The starting design was a 69-residue minibinder that lay with its third strand paired against a strand of its target, a cold shock domain-containing protein from Nocardiaceae. All structures and binding effects described here were predicted by computer, not measured in a laboratory.

Target sequence: MTVGVVRSWYGEEGWGVIDSAETPGGCWVHFSHLWAGAMPKAAPGQSLAVRTSGTRQLRVGETVDFDWEAVTQDGFAFRATDVRPDGEPPRWEIVESTGGYASFVDINFDESQ

Starting binder sequence: NEEIYKIYIFVDKKGNIVRLDVRVERRDEKGTPIFSEEIIIFPNEEELEEKLKELKKKKNPKIFVRKYL

Predicted complex (target, then binder):
């Protein structure tokens, strides 16, 4: 576990860079790494959809706890694997599950609008 | 009110789609965000084309392809 400060965040593209003493040169992060360890996981062969209000974002200058690996990504020598900003993880709601024991929750993209 | 759909398609090293992330944003007439939502879909191979067809029916979707290892 490493503590870092967000150097940059490109919200439309969904990626940014975290600075820390353990990741010299910067650590690449994608929005999908935010709270990655808390996300529900699909079983093999299962189709799963989860929903939360809001979107996962970082703010420049904010302090985060994060895990990383030494893998080259987009010119950076380090890539985040799980990033935990201050606060609570997203509250994930399962809205579709098929291929498992139960397919009793349906996703509904509101088409009446 | 305008809804904006941003669809992120995550692929593995072989180019297989392993996750879809859908961000939905609604704005008022002045451009102020009213609503935002993130839906993350882990499709199996049988449902992948069906899920993509459903997402492409959205008006003017913005599609991003991202390699994620």
């Amino acid at each position: 576990m490493t503590v870092g400060v967000v150097r940059s965040w490109y919200g439309e593209e969904g990626w940014g860079v975290i600075d820390s003493a353990e990741t010299p040169g910067g650590c690449w992060v994608h929005f999908s790494h935010l709270w990655a360890g808390a996300m529900p996981k699909a079983a093999p062969g299962q189709s799963l959809a989860v929903r939360t209000s809001g979107t996962r974002q970082l703010r420049v200058g904010e302090t985060v706890d994060f895990d990383w690996e030494a893998v080259t990504q987009d010119g950076f020598a380090f890539r985040a694997t799980d990033v935990r900003p201050d606060g609570e993880p997203p509250r994930w709601e399962i809205v579709e599950s098929t291929g498992g024991y139960a397919s009793f929750v349906d996703i509904n993209f509101d088409e009446s609008q | 009110n305008e809804e904006i759909y941003k669809i992120y398609i995550f692929v593995d090293k072989k180019g297989n789609i392993v996750r879809l992330d859908v961000r939905v944003e609604r704005r008022d007439e002045k451009g102020t965000p009213i609503f935002s939502e993130e839906i993350i879909i882990f499709p199996n191979e049988e449902e992948l084309e069906e899920k993509l067809k459903e997402l492409k029916k959205k008006k003017n979707p913005k599609i991003f392809v991202r390699k994620y290892l």

Along the paired strand, binder Ser36, Glu38, Ile40 and Phe42 made backbone hydrogen bonds to target Gly54, Thr52, Val50 and Leu48. Nearby, binder Tyr8, Phe10, Asp21 and Arg23 gathered around target Phe31, and several salt bridges also linked the chains. This design served as the first running best.

The first variant carried Lys51→Leu, at a position in the binder's helix that had formed a salt bridge with target Glu96. Predicted binding stayed about the same, and the mutation was not kept. The binder shifted, bringing its Leu51, Ile41 and Glu47 against target Tyr101. The new packing may have roughly repaid the lost charge pair.

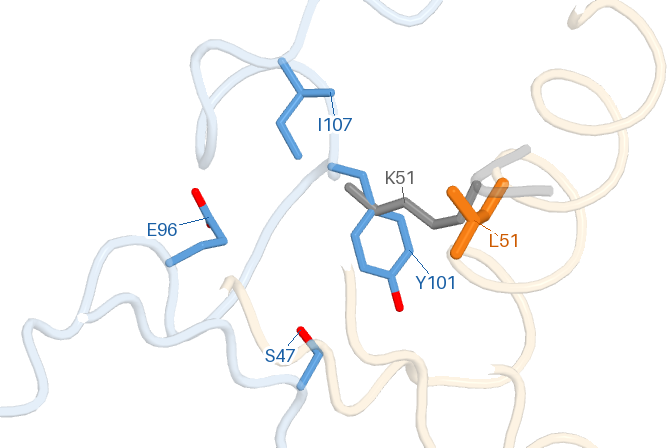
Lys51→Leu near target Glu96 and Tyr101, with the old side chain in gray, the new one in orange and target residues in blue. Each close-up shows one of several predicted models, with close polar atoms joined by dashes; the text goes by what most predictions agree on, which may be fewer bonds.

Arg26→Lys/Glu38→His changed two strand positions. Binder Arg26 had no lasting target contact, whereas Glu38 shared backbone hydrogen bonds with target Thr52 and Gly54, touched Thr55, and held Arg56 by a hydrogen bond and a salt bridge. The modelled interface was about as good as before, and the starting design remained. Lys26 only grazed target Gln113, while His38 exchanged the old contacts for packing against target Arg51 and Phe109, apparently an even trade.

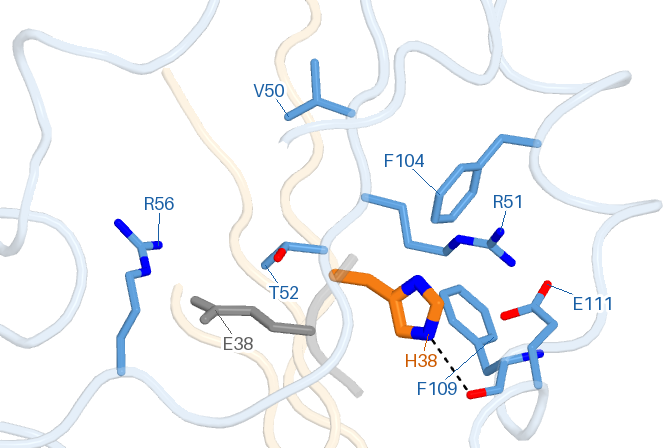
Glu38→His, with target Arg51, Thr52, Arg56 and Phe109.

Arg23→Gln removed a charge from the binder's second strand, where the arginine had rested on target Phe31 and Thr55 and hydrogen-bonded to the backbone of Arg56. The variant was predicted to bind about equally well and was set aside. Gln23 retained only the Thr55 contact, suggesting that the arginine's other interactions added little net benefit.

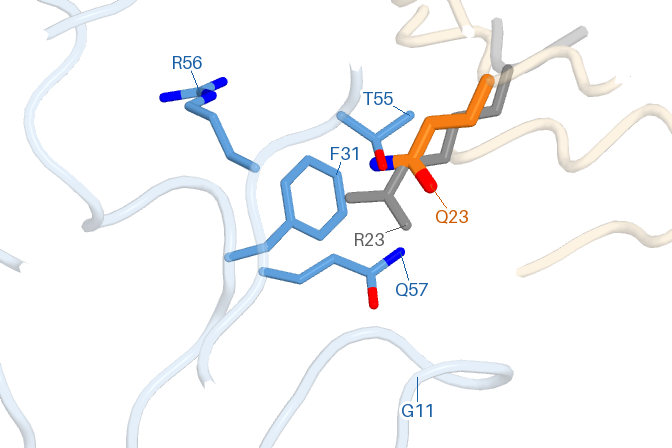
Arg23→Gln beside target Phe31, Thr55 and Arg56.

Tyr8→Phe took the hydroxyl off a first-strand residue that had hydrogen-bonded to the backbone of target Glu12 and leaned on target Phe31. The modelled interface deteriorated, so tyrosine stayed. The variant could not be placed reliably on the target, leaving its contacts unknown. Since the two residues differ only by that hydroxyl, its hydrogen bond may have helped to seat the binder.

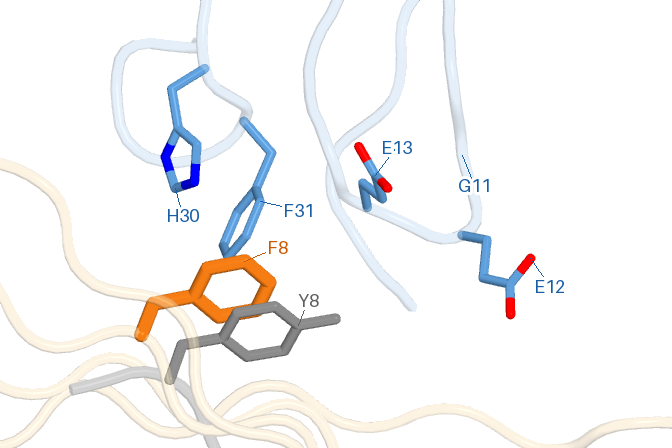
Tyr8→Phe, with target Glu12, His30 and Phe31.

In Glu37→Arg/Glu47→Asn, the first glutamate had lain against target Arg51. The second had hydrogen-bonded to target Ser47 and Thr98, close to the like charge of Glu96. Predicted binding hardly moved, and neither mutation was retained. The binder shifted, and neither new residue held a target contact. Relief of repulsion and new packing of binder Ile39 on target Phe104 may have offset the losses, which included salt bridges elsewhere.

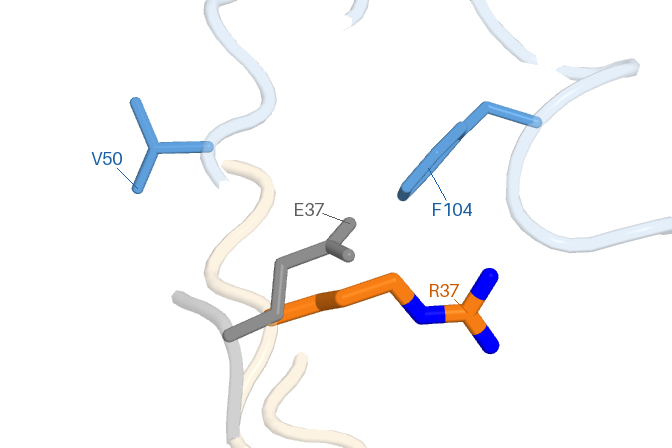
Glu37→Arg near target Val50 and Phe104, with the old binder overlaid on the new pose.

Glu38→Leu put a hydrophobic side chain where the glutamate had paired with the target strand and bridged to target Arg56. The modelled interface came out about level, leaving the running best unchanged. In a shifted pose, Leu38 rested on target Arg51, and binder Ile39 reached target Met39 and Val50. Nonpolar packing seemed able to stand in for the polar contacts.

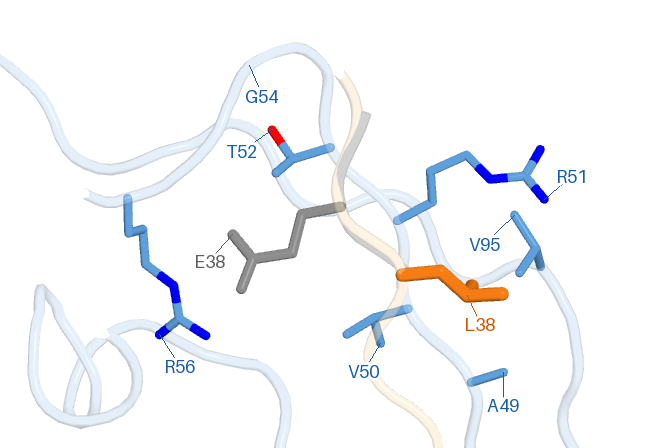
Glu38→Leu among target Val50, Arg51, Thr52 and Arg56.

Arg23→Glu reversed the charge of the residue that had touched target Phe31, Thr55 and the Arg56 backbone. It made little difference to predicted binding and was not adopted. Glu23 touched only Thr55, as glutamine had, so a positive charge did not appear essential here.

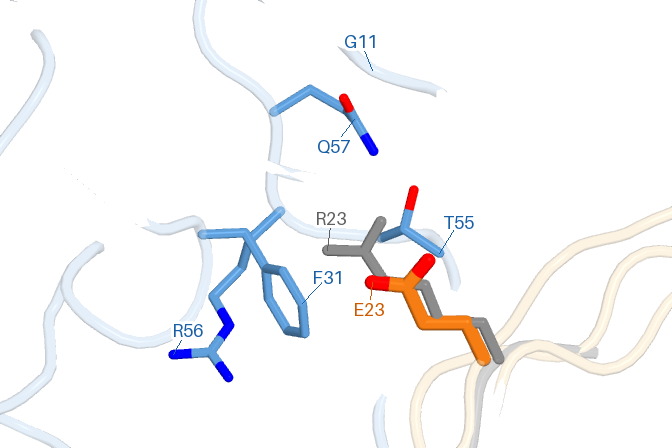
Arg23→Glu, with target Phe31, Thr55 and Arg56.

Glu38→His was then tried alone, again replacing the partner of target Thr52, Gly54, Thr55 and Arg56. The variant was predicted to bind much like the starting design, which stayed the running best. His38 once more settled against target Arg51 and Phe109. Together with the leucine result, this suggested that the position had several comparable ways to meet the target.

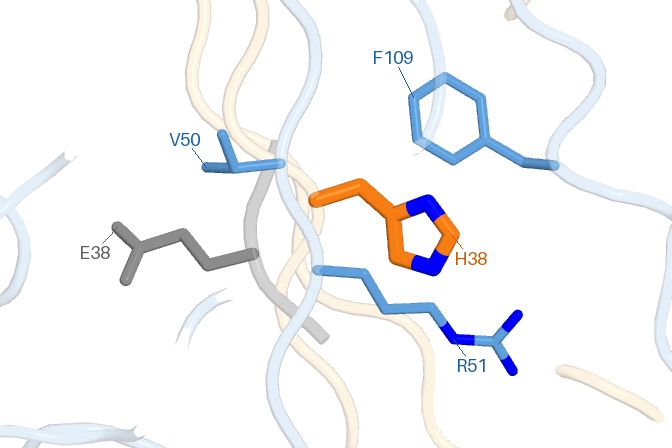
Glu38→His near target Val50, Arg51 and Phe109, with the old binder superimposed on the new pose.

Arg66→Leu altered the binder's fourth strand, where the arginine had lain against target Trp28 and His30 and formed a salt bridge with Asp74. The modelled interface improved greatly, and this variant became the running best. Leu66 kept only the His30 contact, while binder Arg23 gained a hydrogen bond to target Thr55. The contacts alone did not explain so large a gain. Possibly leucine covered the histidine ring without the cost of ordering a long, charged side chain and stripping away its water, a cost that salt bridges do not always repay.

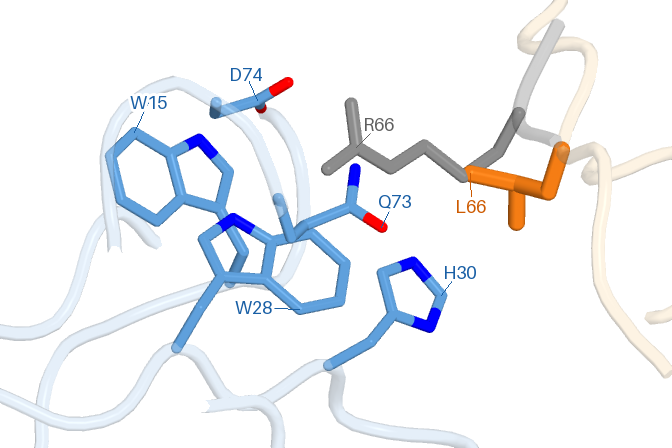
Arg66→Leu beside target Trp28, His30 and Asp74.

With Leu66 in place, Pro33→Arg changed a binder loop residue that had no stable contact with the target. The variant was predicted to bind far worse and was dropped. Arg33 found no partner either, and contacts vanished elsewhere, including that of binder Glu38 with target Trp92. Proline restricts the backbone, so it may have shaped the loop leading into the paired strand.

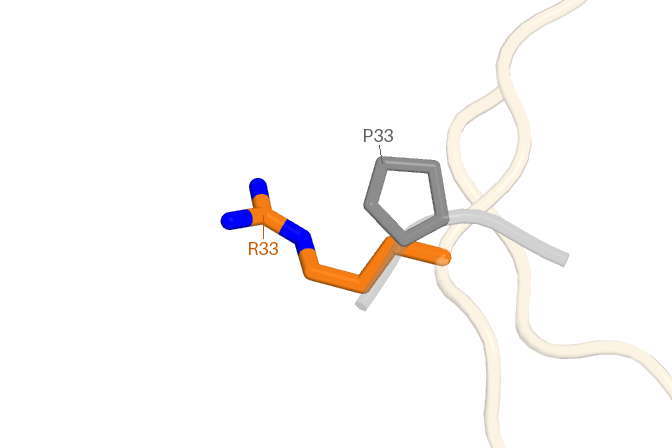
Pro33→Arg, with the old binder laid onto the new pose and no target residue near enough to draw.

Phe42→Trp enlarged a ring that had nestled among target Met39, Ala42 and Leu48. Predicted binding worsened, and phenylalanine was retained. Trp42 preserved those contacts and the backbone bond to Leu48, and even reached target Val50, though binder Arg23 lost its hydrogen bond to target Thr55. The bulkier ring perhaps fitted less comfortably despite touching more.

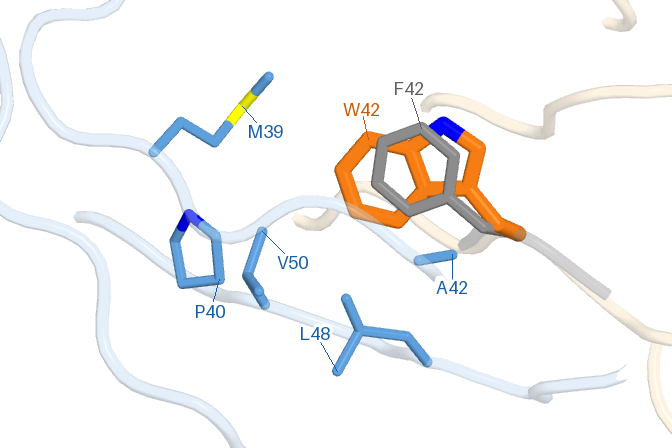
Phe42→Trp among target Met39, Ala42, Leu48 and Val50.

Pro33→Arg/Ser36→Thr replaced both the loop proline, which lacked a target partner, and a serine whose backbone had bonded to target Gly54. The modelled interface deteriorated sharply, and the pair was discarded. Arg33 remained unengaged, Thr36 merely brushed target Thr52 and Ser53, and binder Glu38 lost its backbone bond to Gly54. Because the proline mutation had been so costly alone, threonine could not be assigned the blame.

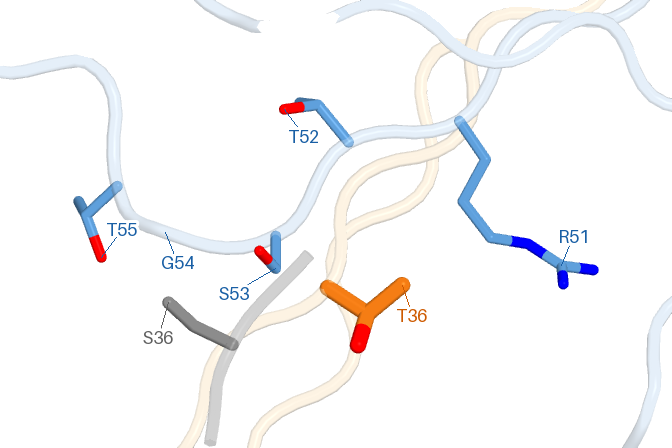
Ser36→Thr alongside target Thr52, Ser53 and Gly54.

Arg23→Lys kept the charge of a residue that, in the running best, touched target Phe31 and hydrogen-bonded to Thr55 and the Arg56 backbone. This variant was predicted to bind better and became the running best, carrying Lys23 and Leu66. Lysine gave up the hydrogen bond to Thr55 but kept the other contacts. Binder Glu38 gained packing against target Thr55 and Arg56, and binder Asn44 against target Gln46. The slimmer tip of lysine may have let its neighbours settle closer.

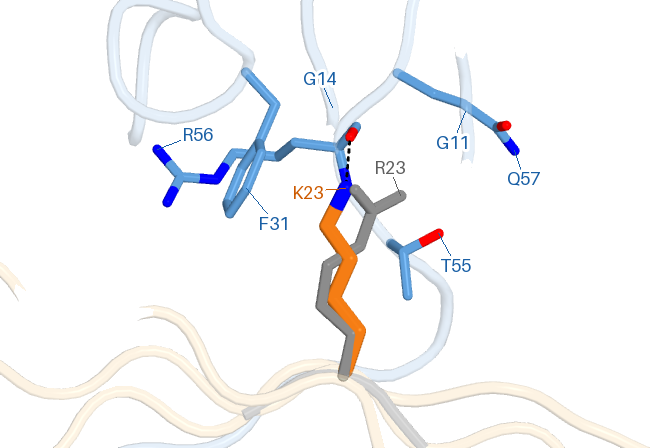
Arg23→Lys next to target Phe31, Thr55 and Arg56.

Pro43→Ser changed the loop just after the paired strand, where proline had lightly touched target Gln46 and Ser47. Predicted binding fell steeply, so proline stayed. Ser43 met target Gly45 and made a backbone hydrogen bond to Ser47, but the binder shifted. Its Glu37 lost target Arg51, and its Glu38 lost the backbone bond to target Thr52. This proline, too, probably helped hold the strand in position.

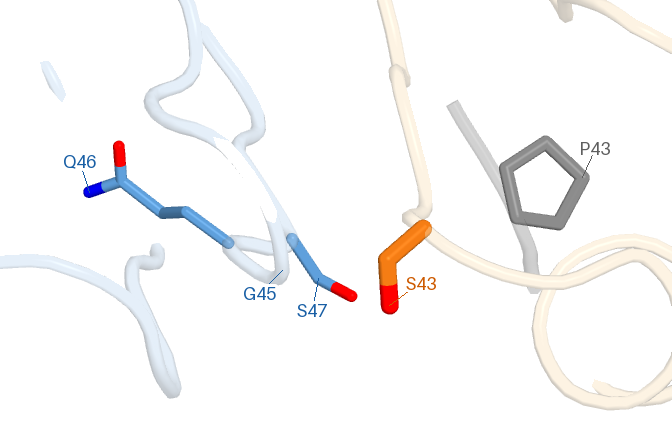
Pro43→Ser by target Gly45, Gln46 and Ser47, with the old binder overlaid on the new pose.

Phe42→Tyr added a hydroxyl to the ring seated against target Met39, Ala42 and Leu48. The modelled interface deteriorated, and the mutation was rejected. Tyr42 kept the backbone bond to Leu48 but lost the packing, as might be expected of a polar group brought to a nonpolar patch.

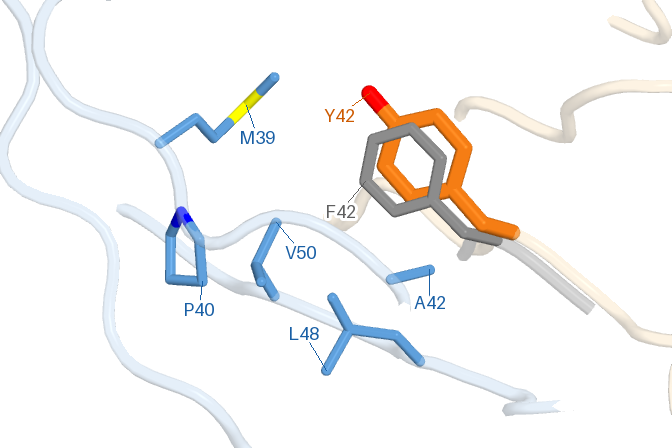
Phe42→Tyr, with target Met39, Ala42 and Leu48.

Lys23→Gln/Phe35→Gly replaced the lysine that touched target Phe31, Thr55 and the Arg56 backbone, along with a third-strand phenylalanine that had no persistent target contact. The modelled interface improved, and both mutations joined Leu66 in the running best. Gln23 stayed against Phe31 and Thr55 without the bond to Arg56, and Gly35 made no steady contact. Binder Tyr8 lost its hydrogen bond to target Glu12, so that bond was evidently dispensable in this setting. The contacts did not explain the gain. Glutamine alone had been neutral, but in a different background, so neither mutation could take the credit.

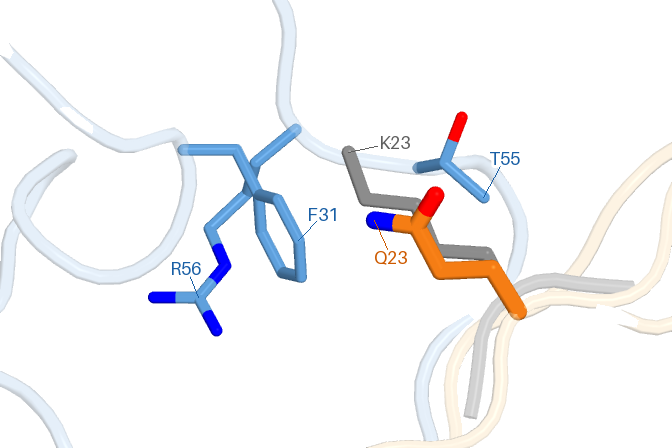
Lys23→Gln beside target Phe31, Thr55 and Arg56.

Glu3→Lys reversed a charge near the binder's amino terminus, at a position with no regular target partner. The variant was predicted to bind far worse and was not carried forward. Lys3 only skimmed target Gln113, while binder Glu38 lost target Trp92 and binder Asn44 lost its bond to target Gly45. Local contacts offered no clear cause, though the altered charge balance may have mattered.

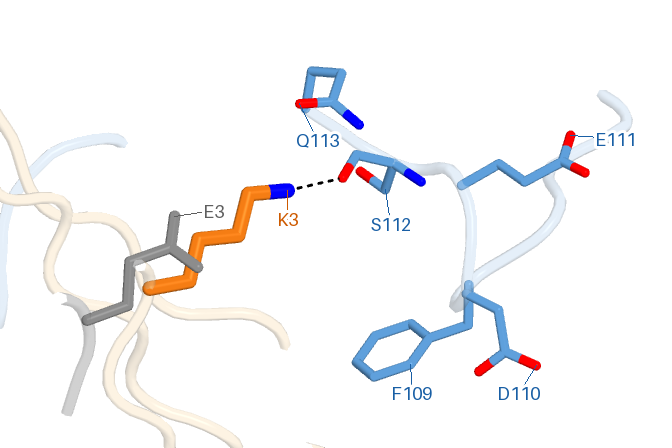
Glu3→Lys, with the target stretch from Phe109 to Gln113.

Phe42→Leu put a smaller hydrophobic side chain in place of the ring lying on target Met39, Ala42 and Leu48. The modelled interface deteriorated severely, and the running best stood. Leu42 held on to Leu48 by packing and a backbone bond, but no longer reached Met39 or Ala42. It was presumably too short to span the patch.

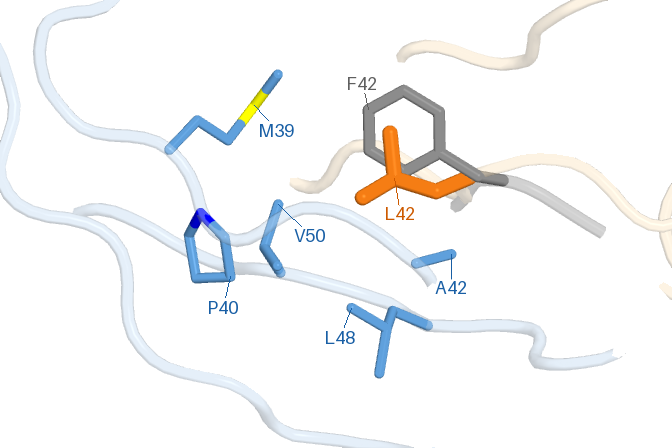
Phe42→Leu among target Met39, Ala42 and Leu48.

Ile41→Thr/Phe42→Trp changed two neighbours on the paired strand. Isoleucine had made only glancing contact with target Leu48 and Ala49, while phenylalanine covered target Met39, Ala42 and Leu48. The variant was predicted to bind worse, and neither mutation was kept. Thr41 rested on Ala49 and Trp42 again added target Val50, but binder Glu38 lost its hold on target Gly54 and Trp92. The result resembled that of tryptophan alone, leaving threonine's effect unresolved.

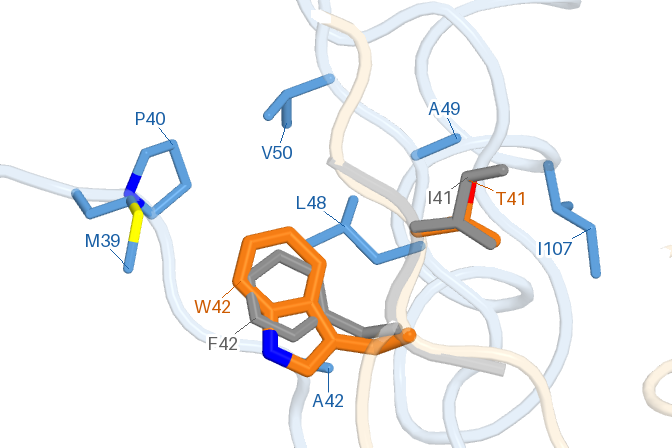
Ile41→Thr/Phe42→Trp, with target Met39, Ala42, Leu48, Ala49 and Val50.

The best design overall differed from the start by Arg23→Gln/Phe35→Gly/Arg66→Leu. It was predicted to bind far better than the starting design, and its interface was modelled with confidence.

Final binder sequence: NEEIYKIYIFVDKKGNIVRLDVQVERRDEKGTPIGSEEIIIFPNEEELEEKLKELKKKKNPKIFVLKYL

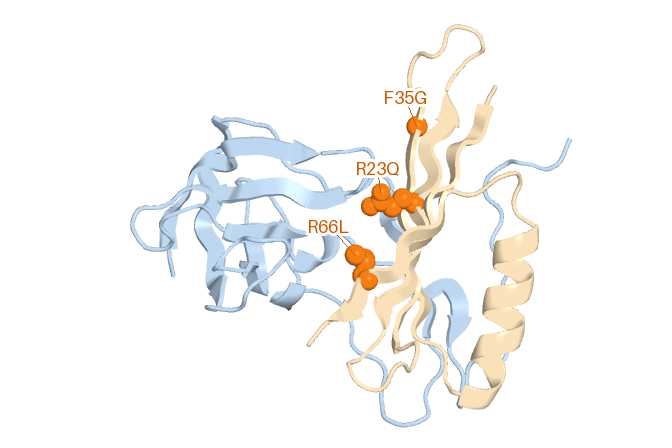
The whole final complex, with the target in pale blue, the binder in pale orange and the side chains that differ from the start as orange spheres.

For this target, the predictions favored a binder strand paired with the backbone from target Leu48 to Gly54, with binder Ile40 against target Met39, Val50 and Trp92. The clearest side-chain preference was for phenylalanine at binder position 42, spanning target Met39, Ala42 and Leu48. Larger, smaller and more polar replacements all fared worse. Around target His30 and Phe31, the predictions favored tyrosine over phenylalanine at binder position 8 and, strongly, a compact nonpolar leucine over arginine at 66. Binder position 23 accepted either charge or none, always touching target Thr55, and the better designs held lysine there, or glutamine together with Gly35.

Individual salt bridges seemed less important, since those of binder Glu38 and Lys51 could be traded for packing with little predicted change. The changes to avoid included three that scarcely touched the target to begin with: Pro33→Arg and Pro43→Ser in the loops flanking the paired strand, and the charge reversal Glu3→Lys. On the whole, the predictions favored a well-supported strand and closely fitting side chains over simply adding contacts.